Designing a minibinder against a deaminase domain

A tryptophan stands out on a helix of the target, offering a broad aromatic face among nonpolar and charged neighbours. The target is a CMP/dCMP-type deaminase domain-containing protein from Candidatus Macondimonas diazotrophica, and the binder is a 66-residue miniprotein. All structures and binding effects described here come from prediction, not measurement.

Target sequence: MGAKVDKWTLRFLSMAQSVARWSKDPSTRVGAVLVSPDRRIVIPGYNGLPRGIEDSTDRLLNREWKLRTILHAEHNAILTARQDVSGWTMYVTHHPCSNCAAVMVQSGIGAVHYIRDDAFEDKWRCSLETAGILFKEAGVHVEGHRLWMG

Starting binder sequence: QNPLDAEFEEAENKMERLLKESGLPVEKYSGGFQIRLPVDVDSMPDEEAWDKLFEKIKDTYEEALQ

Structure prediction before any mutation:
Amino acid sequence: MGAKVDKWTLRFLSMAQSVARWSKDPSTRVGAVLVSPDRRIVIPGYNGLPRGIEDSTDRLLNREWKLRTILHAEHNAILTARQDVSGWTMYVTHHPCSNCAAVMVQSGIGAVHYIRDDAFEDKWRCSLETAGILFKEAGVHVEGHRLWMG
Amino acid sequence: QNPLDAEFEEAENKMERLLKESGLPVEKYSGGFQIRLPVDVDSMPDEEAWDKLFEKIKDTYEEALQ
Repeated sequence: MGAKVDKWTLRFLSMAQSVARWSKDPSTRVGAVLVSPDRRIVIPGYNGLPRGIEDSTDRLLNREWKLRTILHAEHNAILTARQDVSGWTMYVTHHPCSNCAAVMVQSGIGAVHYIRDDAFEDKWRCSLETAGILFKEAGVHVEGHRLWMG
Repeated sequence: QNPLDAEFEEAENKMERLLKESGLPVEKYSGGFQIRLPVDVDSMPDEEAWDKLFEKIKDTYEEALQ
């Protein structure tokens, strides 16, 4: 057996996958759970329009409008926490974009675990490479996982 | 209130109800949940018990979508 994914990482990534199903995004549904160091606080987030904003199918299919207004799962989880999240761990279904990486670094997130998705990562390569630079410079632990080992 | 906001808020309220009704050692906390253990974390049962707890939490999240 090769390198083994930690049981807690598997549990939280699986939960992030369930959270992603709450998203109404027609193209990419992203889910995240933000977890305290003692694992007793778990805060979900999924990508979607802000509260108070109509998220009709027509708006979500209007790519330009959606991209200007949609909040990412990671950002929503951090905003929902409403407290200092320094040292917390983010578990997310996809590699974070550069903007979310900046927010996580500024918030003091200590670690990020994500599920690898080759097509997604190829499509967004530039943003994800920038995110990697931010995480490396800030000393954030980042680890991508493949969950097919059944 | 915007019907889409009401849908999101309703799902959060449904999650809170389902977690309370499940008998799981969890409770809502700032838009998420906190795992409440009877004594301390070190007394938590083995890996199988943790797996069962997390499967129930996942089932509760997915049930709340319905």

The tryptophan is target W22. At the start, the binder's third helix lies along the target helix running from K7 to W22, while its first residues reach the loop around target R51. Each trial edits the current lead, initially the starting design, and is compared with it.

The first trial combines binder edits F8→Y and E10→R. F8 rests against target Y46 and R51, while E10 has no lasting contact. The variant is predicted to bind better and becomes the current lead. Y8 now lies against target K24, and R10 still has no steady partner. A hydroxyl may suit this polar edge, but neither edit can be credited alone.

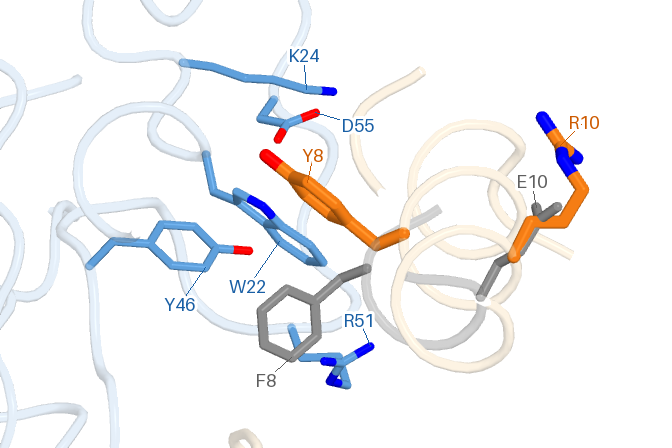
F8→Y and E10→R near target K24, Y46 and R51, with old side chains gray, new ones orange and target residues blue. Dashes in these pictures mark polar contacts in a single prediction; the text follows the consensus of the predictions, so the two can differ.

Next come F33→N, I57→N and Y61→R. Binder F33 touches target P44, I57 touches target M15, and Y61 covers target V19, W22 and P44. Predicted affinity comes out behind the current lead, which is kept. The binder shifts: N57 hydrogen-bonds to target S14, S18 and R21, but N33 and R61 only graze the surface. Polar bonds apparently cannot replace the nonpolar contact given up.

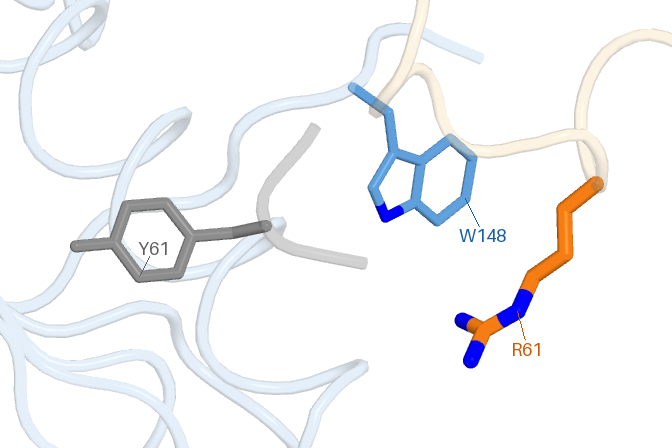
Y61→R and target W148, with the old binder laid onto the new pose.

The third trial makes Y8→F, E12→G and M15→I. Binder Y8 touches target K24, E12 forms a salt bridge with target R51, and binder M15 meets target W22. The variant looks like a far worse binder in the model and is discarded. No reliable placement emerges. Glycine removes a charge pair and may loosen the second helix, as may branched isoleucine, though the effects cannot be separated.

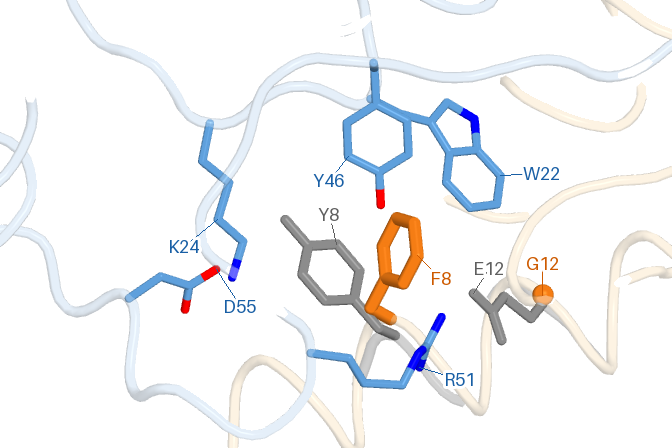
Y8→F and E12→G near target K24, Y46 and R51, with the variant laid onto the earlier pose.

V41→N and F54→E alter binder residues that both touch target W8, with F54 also reaching target R11 and F12. Binding drops sharply, per model, and the current lead stays. The binder has no dependable pose. Polar and charged groups are probably poor partners for this aromatic patch.

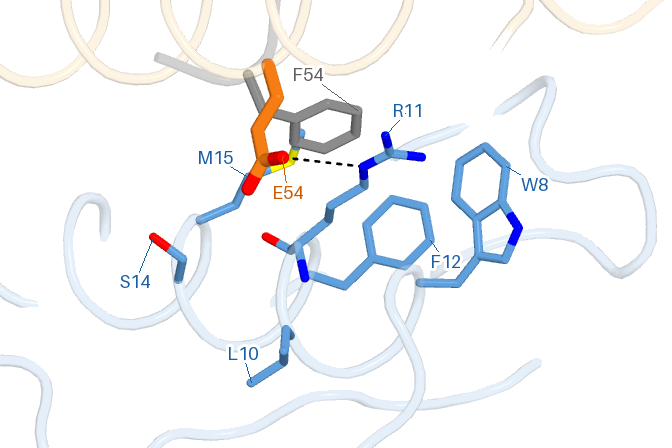
F54→E beside target W8, R11, F12 and M15.

The single edit D51→W replaces a binder aspartate that forms a salt bridge with target R11. Introducing it is expected to lower binding, so it is not kept. W51 lies against R11, but the pose shifts and binder W50 loses that arginine, while F33 leaves target P44. The arginine seems better served by an opposite charge than by a bulky ring.

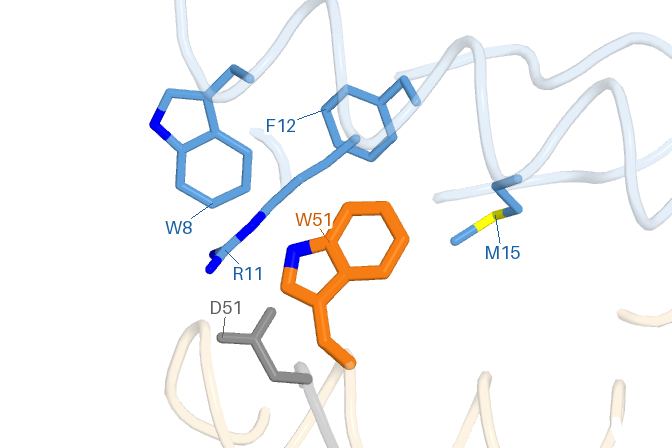
D51→W near target W8 and R11, with the old binder laid onto the new pose.

The sixth trial joins E12→Y, K58→I and E62→W. Binder E12 and E62 form salt bridges with target R51 and R21 respectively, and K58 hydrogen-bonds to target S14 while touching M15 and S18. Compared with the current lead, the variant shows a large loss of predicted affinity and is rejected. The model cannot place it with confidence. Exchanging these charges for hydrophobic bulk plausibly strips the interface of its polar anchors.

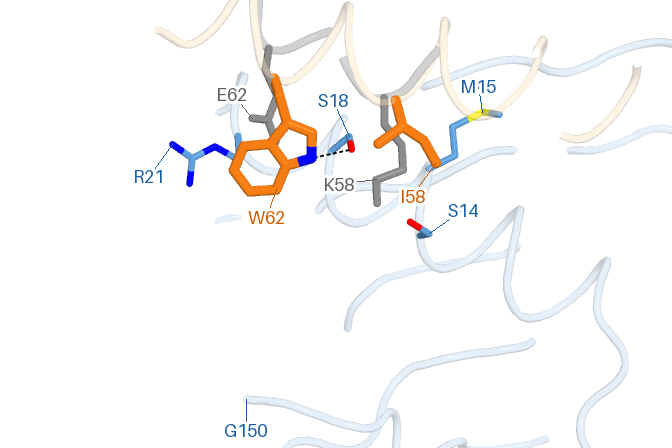
K58→I and E62→W near target S14, M15, S18 and R21.

M15→A, Y29→R and W50→L follow. Binder M15 touches target W22, Y29 touches target T80 and R82, and W50 lies against target W8 and R11. The modelled interface binds better, making this the current lead. A15 and L50 keep their predecessors' partners, and R29 keeps T80. Binder R10 now hydrogen-bonds to the target backbone at L49, P50 and I53, although Q34 loses its bonds to target T80 and A81. Smaller side chains may let the binder settle differently, but no edit is isolated.

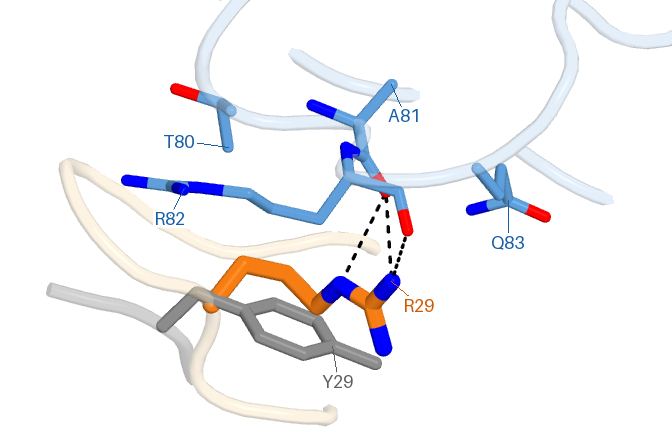
Y29→R beside target T80, A81, R82 and Q83.

F33→A trims a binder ring that lies against target W22 and P44. The computed affinity falls far behind the current lead, and the edit is dropped. No trustworthy pose remains. Because this edit stands alone, it suggests that the ring is an anchor, filling space that a methyl group cannot.

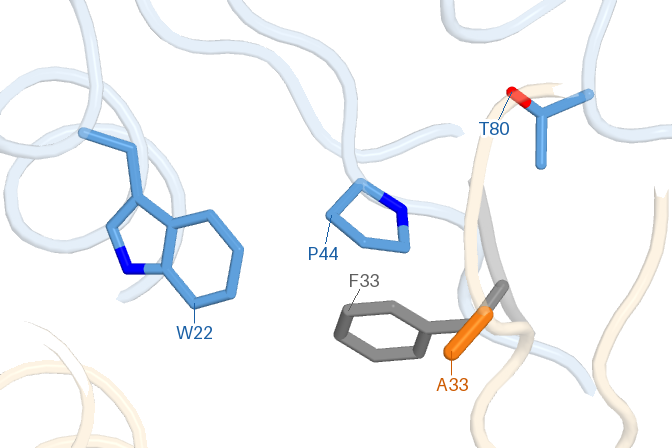
F33→A with target W22, P44 and T80.

A11→L enlarges a binder residue that also touches target W22. This variant looks like a much worse binder in the prediction and is set aside. L11 makes no steady contact, and neighbouring R10 loses its bonds to the target backbone. The likely explanation is that alanine permits a close approach that leucine obstructs.

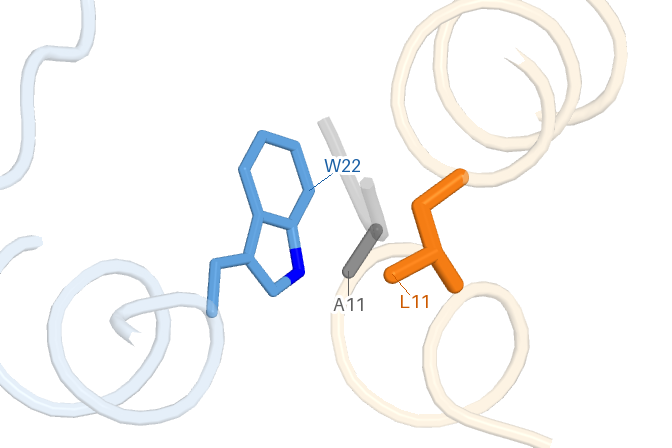
A11→L beside target W22.

The tenth trial pairs D51→W with Y61→V. Binder D51 pairs with target R11, while Y61 spans target M15, S18, V19 and W22, its backbone hydrogen-bonding to W22. Modelled binding drops steeply, leaving the current lead in place. W51 touches R11 without the salt bridge, and V61 keeps S18 and W22 but no longer reaches M15 or V19. D51→W was already unfavourable in an earlier lead, and the shorter valine probably adds to the cost.

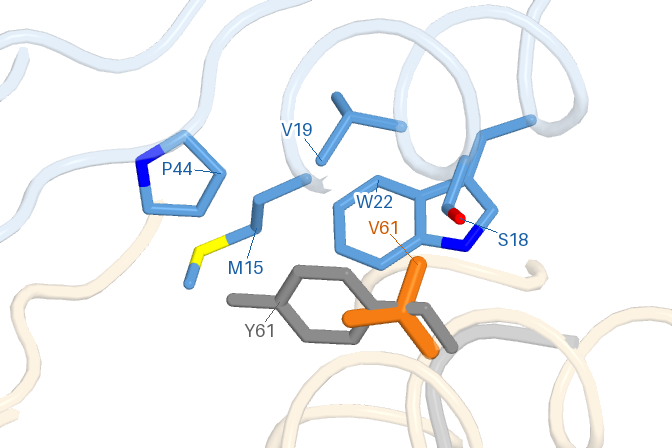
Y61→V among target M15, S18, V19, W22 and P44.

L65→F changes a residue at the binder's end that rests against target R21 and W22. Introducing it is predicted to lower binding greatly, and leucine is retained. F65 finds no lasting contact, and binder R10 again loses its backbone partners. A rigid ring may not fit where leucine does, disturbing the interface well beyond this position.

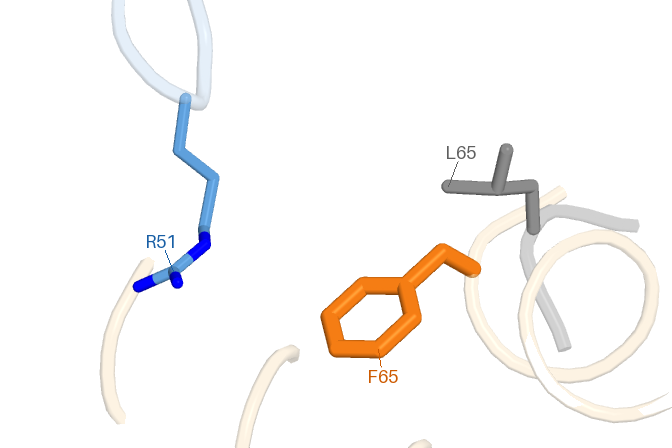
L65→F and target R51, with the old binder laid onto the new pose.

Y61→F removes only the hydroxyl from the binder ring spanning target M15, S18, V19 and W22. The variant shows a gain in predicted affinity and becomes the current lead. F61 keeps the same partners and the backbone hydrogen bond, so the contacts do not explain the gain. One inference is that this largely nonpolar patch wants a full ring without a polar tip to bury.

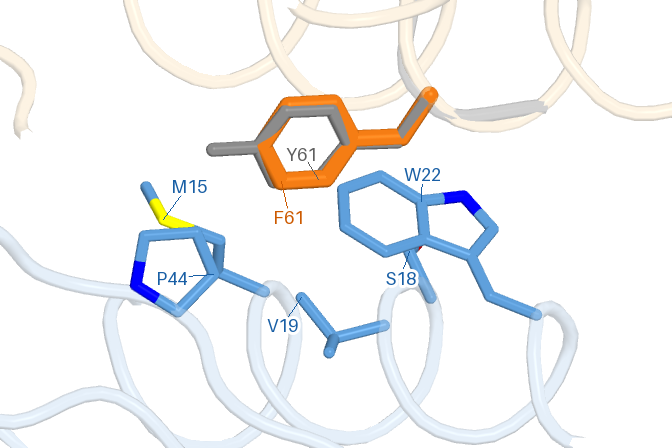
Y61→F among target M15, S18, V19, W22 and P44.

The thirteenth trial brings Q34→L, R36→L, V39→P and P45→E. Binder Q34 touches target I41 and I43 and hydrogen-bonds to Q83, R36 touches target I41, the V39 backbone bonds to target R40, and P45 has no steady partner. The interface is computed to bind better, and all four edits enter the current lead. L34 keeps both isoleucines, L36 only brushes R40 and I41, P39 leans on R40, and E45 remains free. Leucine plausibly suits the nonpolar strand, and losing R36 may ease repulsion from target R40, but individual contributions are unknown.

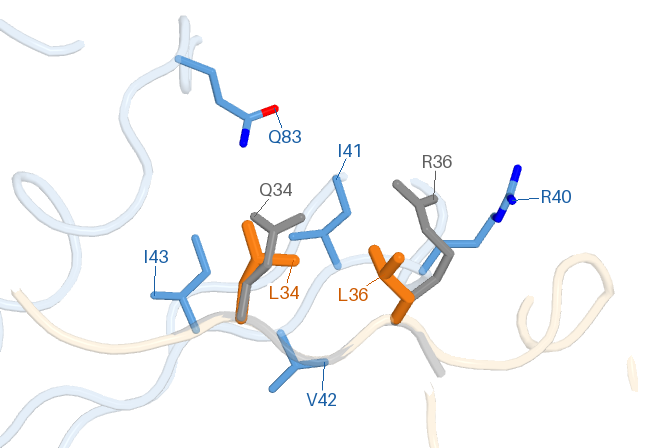
Q34→L and R36→L near target R40, I41, I43 and Q83.

L34→M replaces the binder leucine lying against target I41 and I43. Predicted affinity comes out about even, and the current lead stands. M34 keeps both contacts and also reaches target A81. Either aliphatic side chain seems adequate here, with no evident reward for the extra reach.

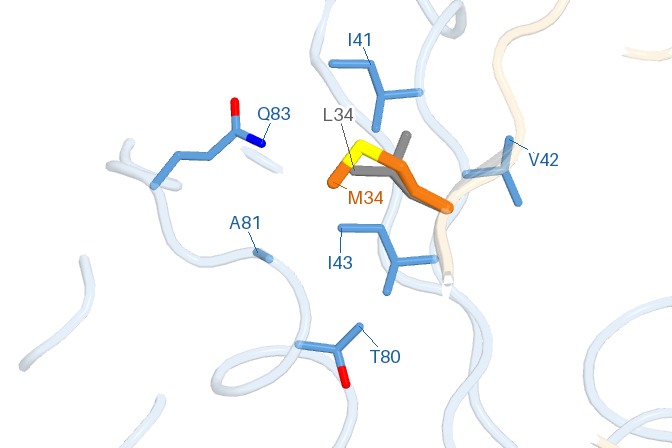
L34→M near target I41, I43 and A81.

L50→F, F54→M and F61→I all alter the binder's third helix. L50 touches target W8 and R11, F54 covers those and target F12 and M15, and F61 spans target M15, S18, V19 and W22. The model makes this look like a worse binder, and it is not adopted. F50 loses R11, M54 loses M15, and binder E47 loses its salt bridge to R11, although I61 keeps its partners. Shape therefore seems to matter as well as hydrophobicity.

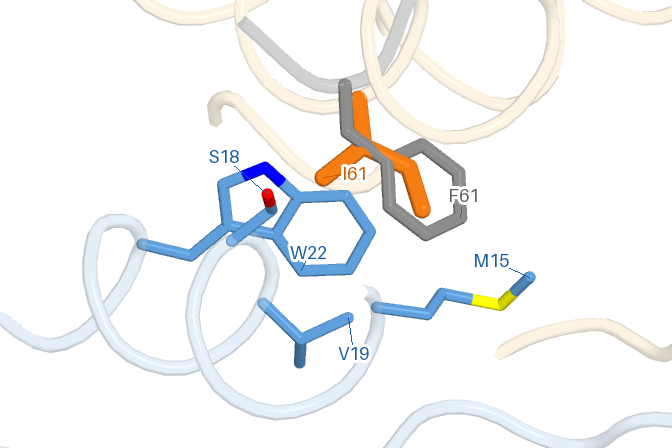
F61→I among target M15, S18, V19 and W22.

Another trial combines L34→F, V41→L, E62→Q and A64→R. Binder L34 touches target I41 and I43, and V41 touches target W8, R39 and R40. E62 bonds to target S18 and pairs with R21, while A64 grazes W22. Binding falls heavily, per model, so the current lead is unchanged. F34 keeps its partners, but L41 retains only W8, Q62 only S18, and R64 has none. The lost salt bridge and binder L65's departure from W22 may both contribute.

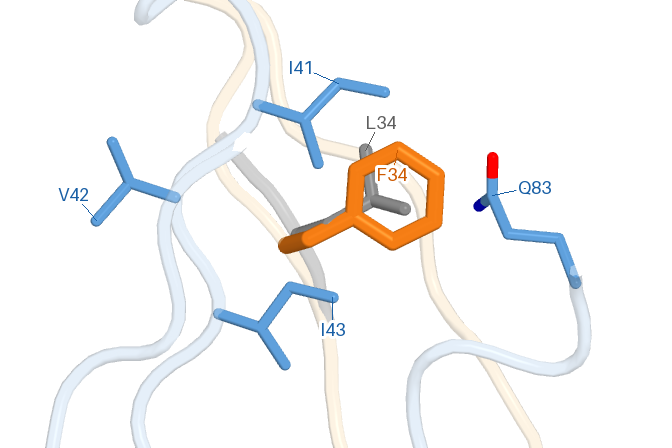
L34→F near target I41, V42, I43 and Q83.

L36→F and A64→S change binder residues with only slight contact, L36 with target R40 and I41, and A64 with target W22. Introducing them is expected to leave binding about the same, and they are not carried forward. F36 now rests against I41 and S64 against W22. The binder's first helix gains contacts with target K24, G52 and D55 while R10 loses its own, so the changes may offset each other.

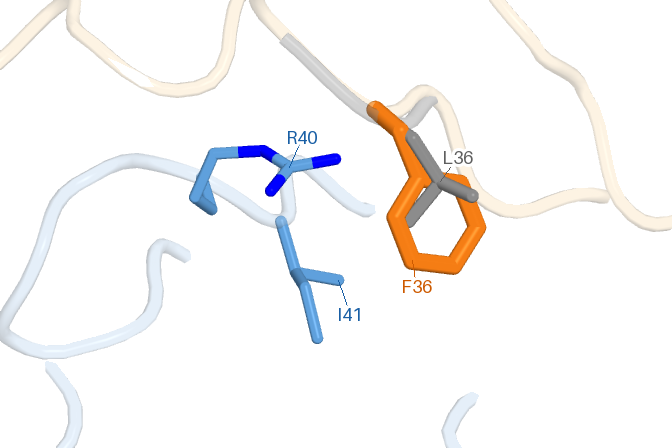
L36→F beside target R40 and I41.

The best design overall comes from the thirteenth trial. It carries F8→Y, E10→R, M15→A, Y29→R, Q34→L, R36→L, V39→P, P45→E, W50→L and Y61→F, and is predicted to bind far better than the start, with a confidently modelled interface.

Final binder sequence: QNPLDAEYERAENKAERLLKESGLPVEKRSGGFLILLPPDVDSMEDEEALDKLFEKIKDTFEEALQ

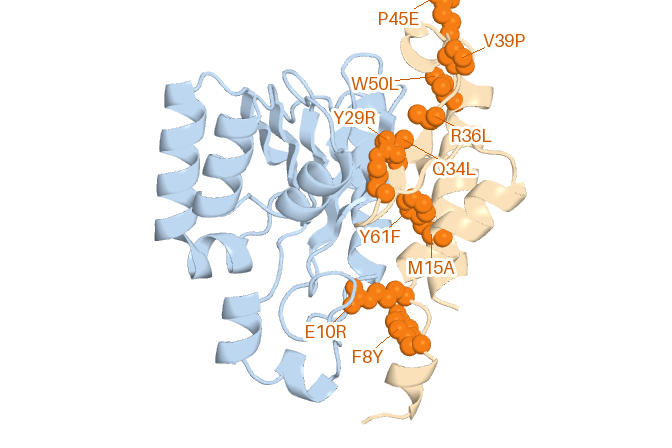
The final complex, with the target pale blue, the binder pale orange and side chains that differ from the start as orange spheres.

The predictions favour a closely fitted nonpolar shell around target W22: phenylalanine at binder positions 33 and 61, alanine at 11 and leucine at 65, each supported by a single edit. Combined edits suggest keeping binder F54, L50 and V41 around target W8, and A15 against W22. Binder position 34 accepts leucine or methionine against target I41 and I43, beside the backbone bonds joining binder I35 and L37 to target V42 and R40.

Around this core, the predictions favour acidic side chains facing target arginines, most clearly binder D51 at R11, and less certainly E62 at R21 and E12 at R51. Binder R10 reaches the target loop from L49 to D55, though its bonds appear replaceable. The changes to avoid are shrinking the aromatic anchors or making them polar, enlarging positions 11 and 65, and trading salt bridges for hydrophobic bulk.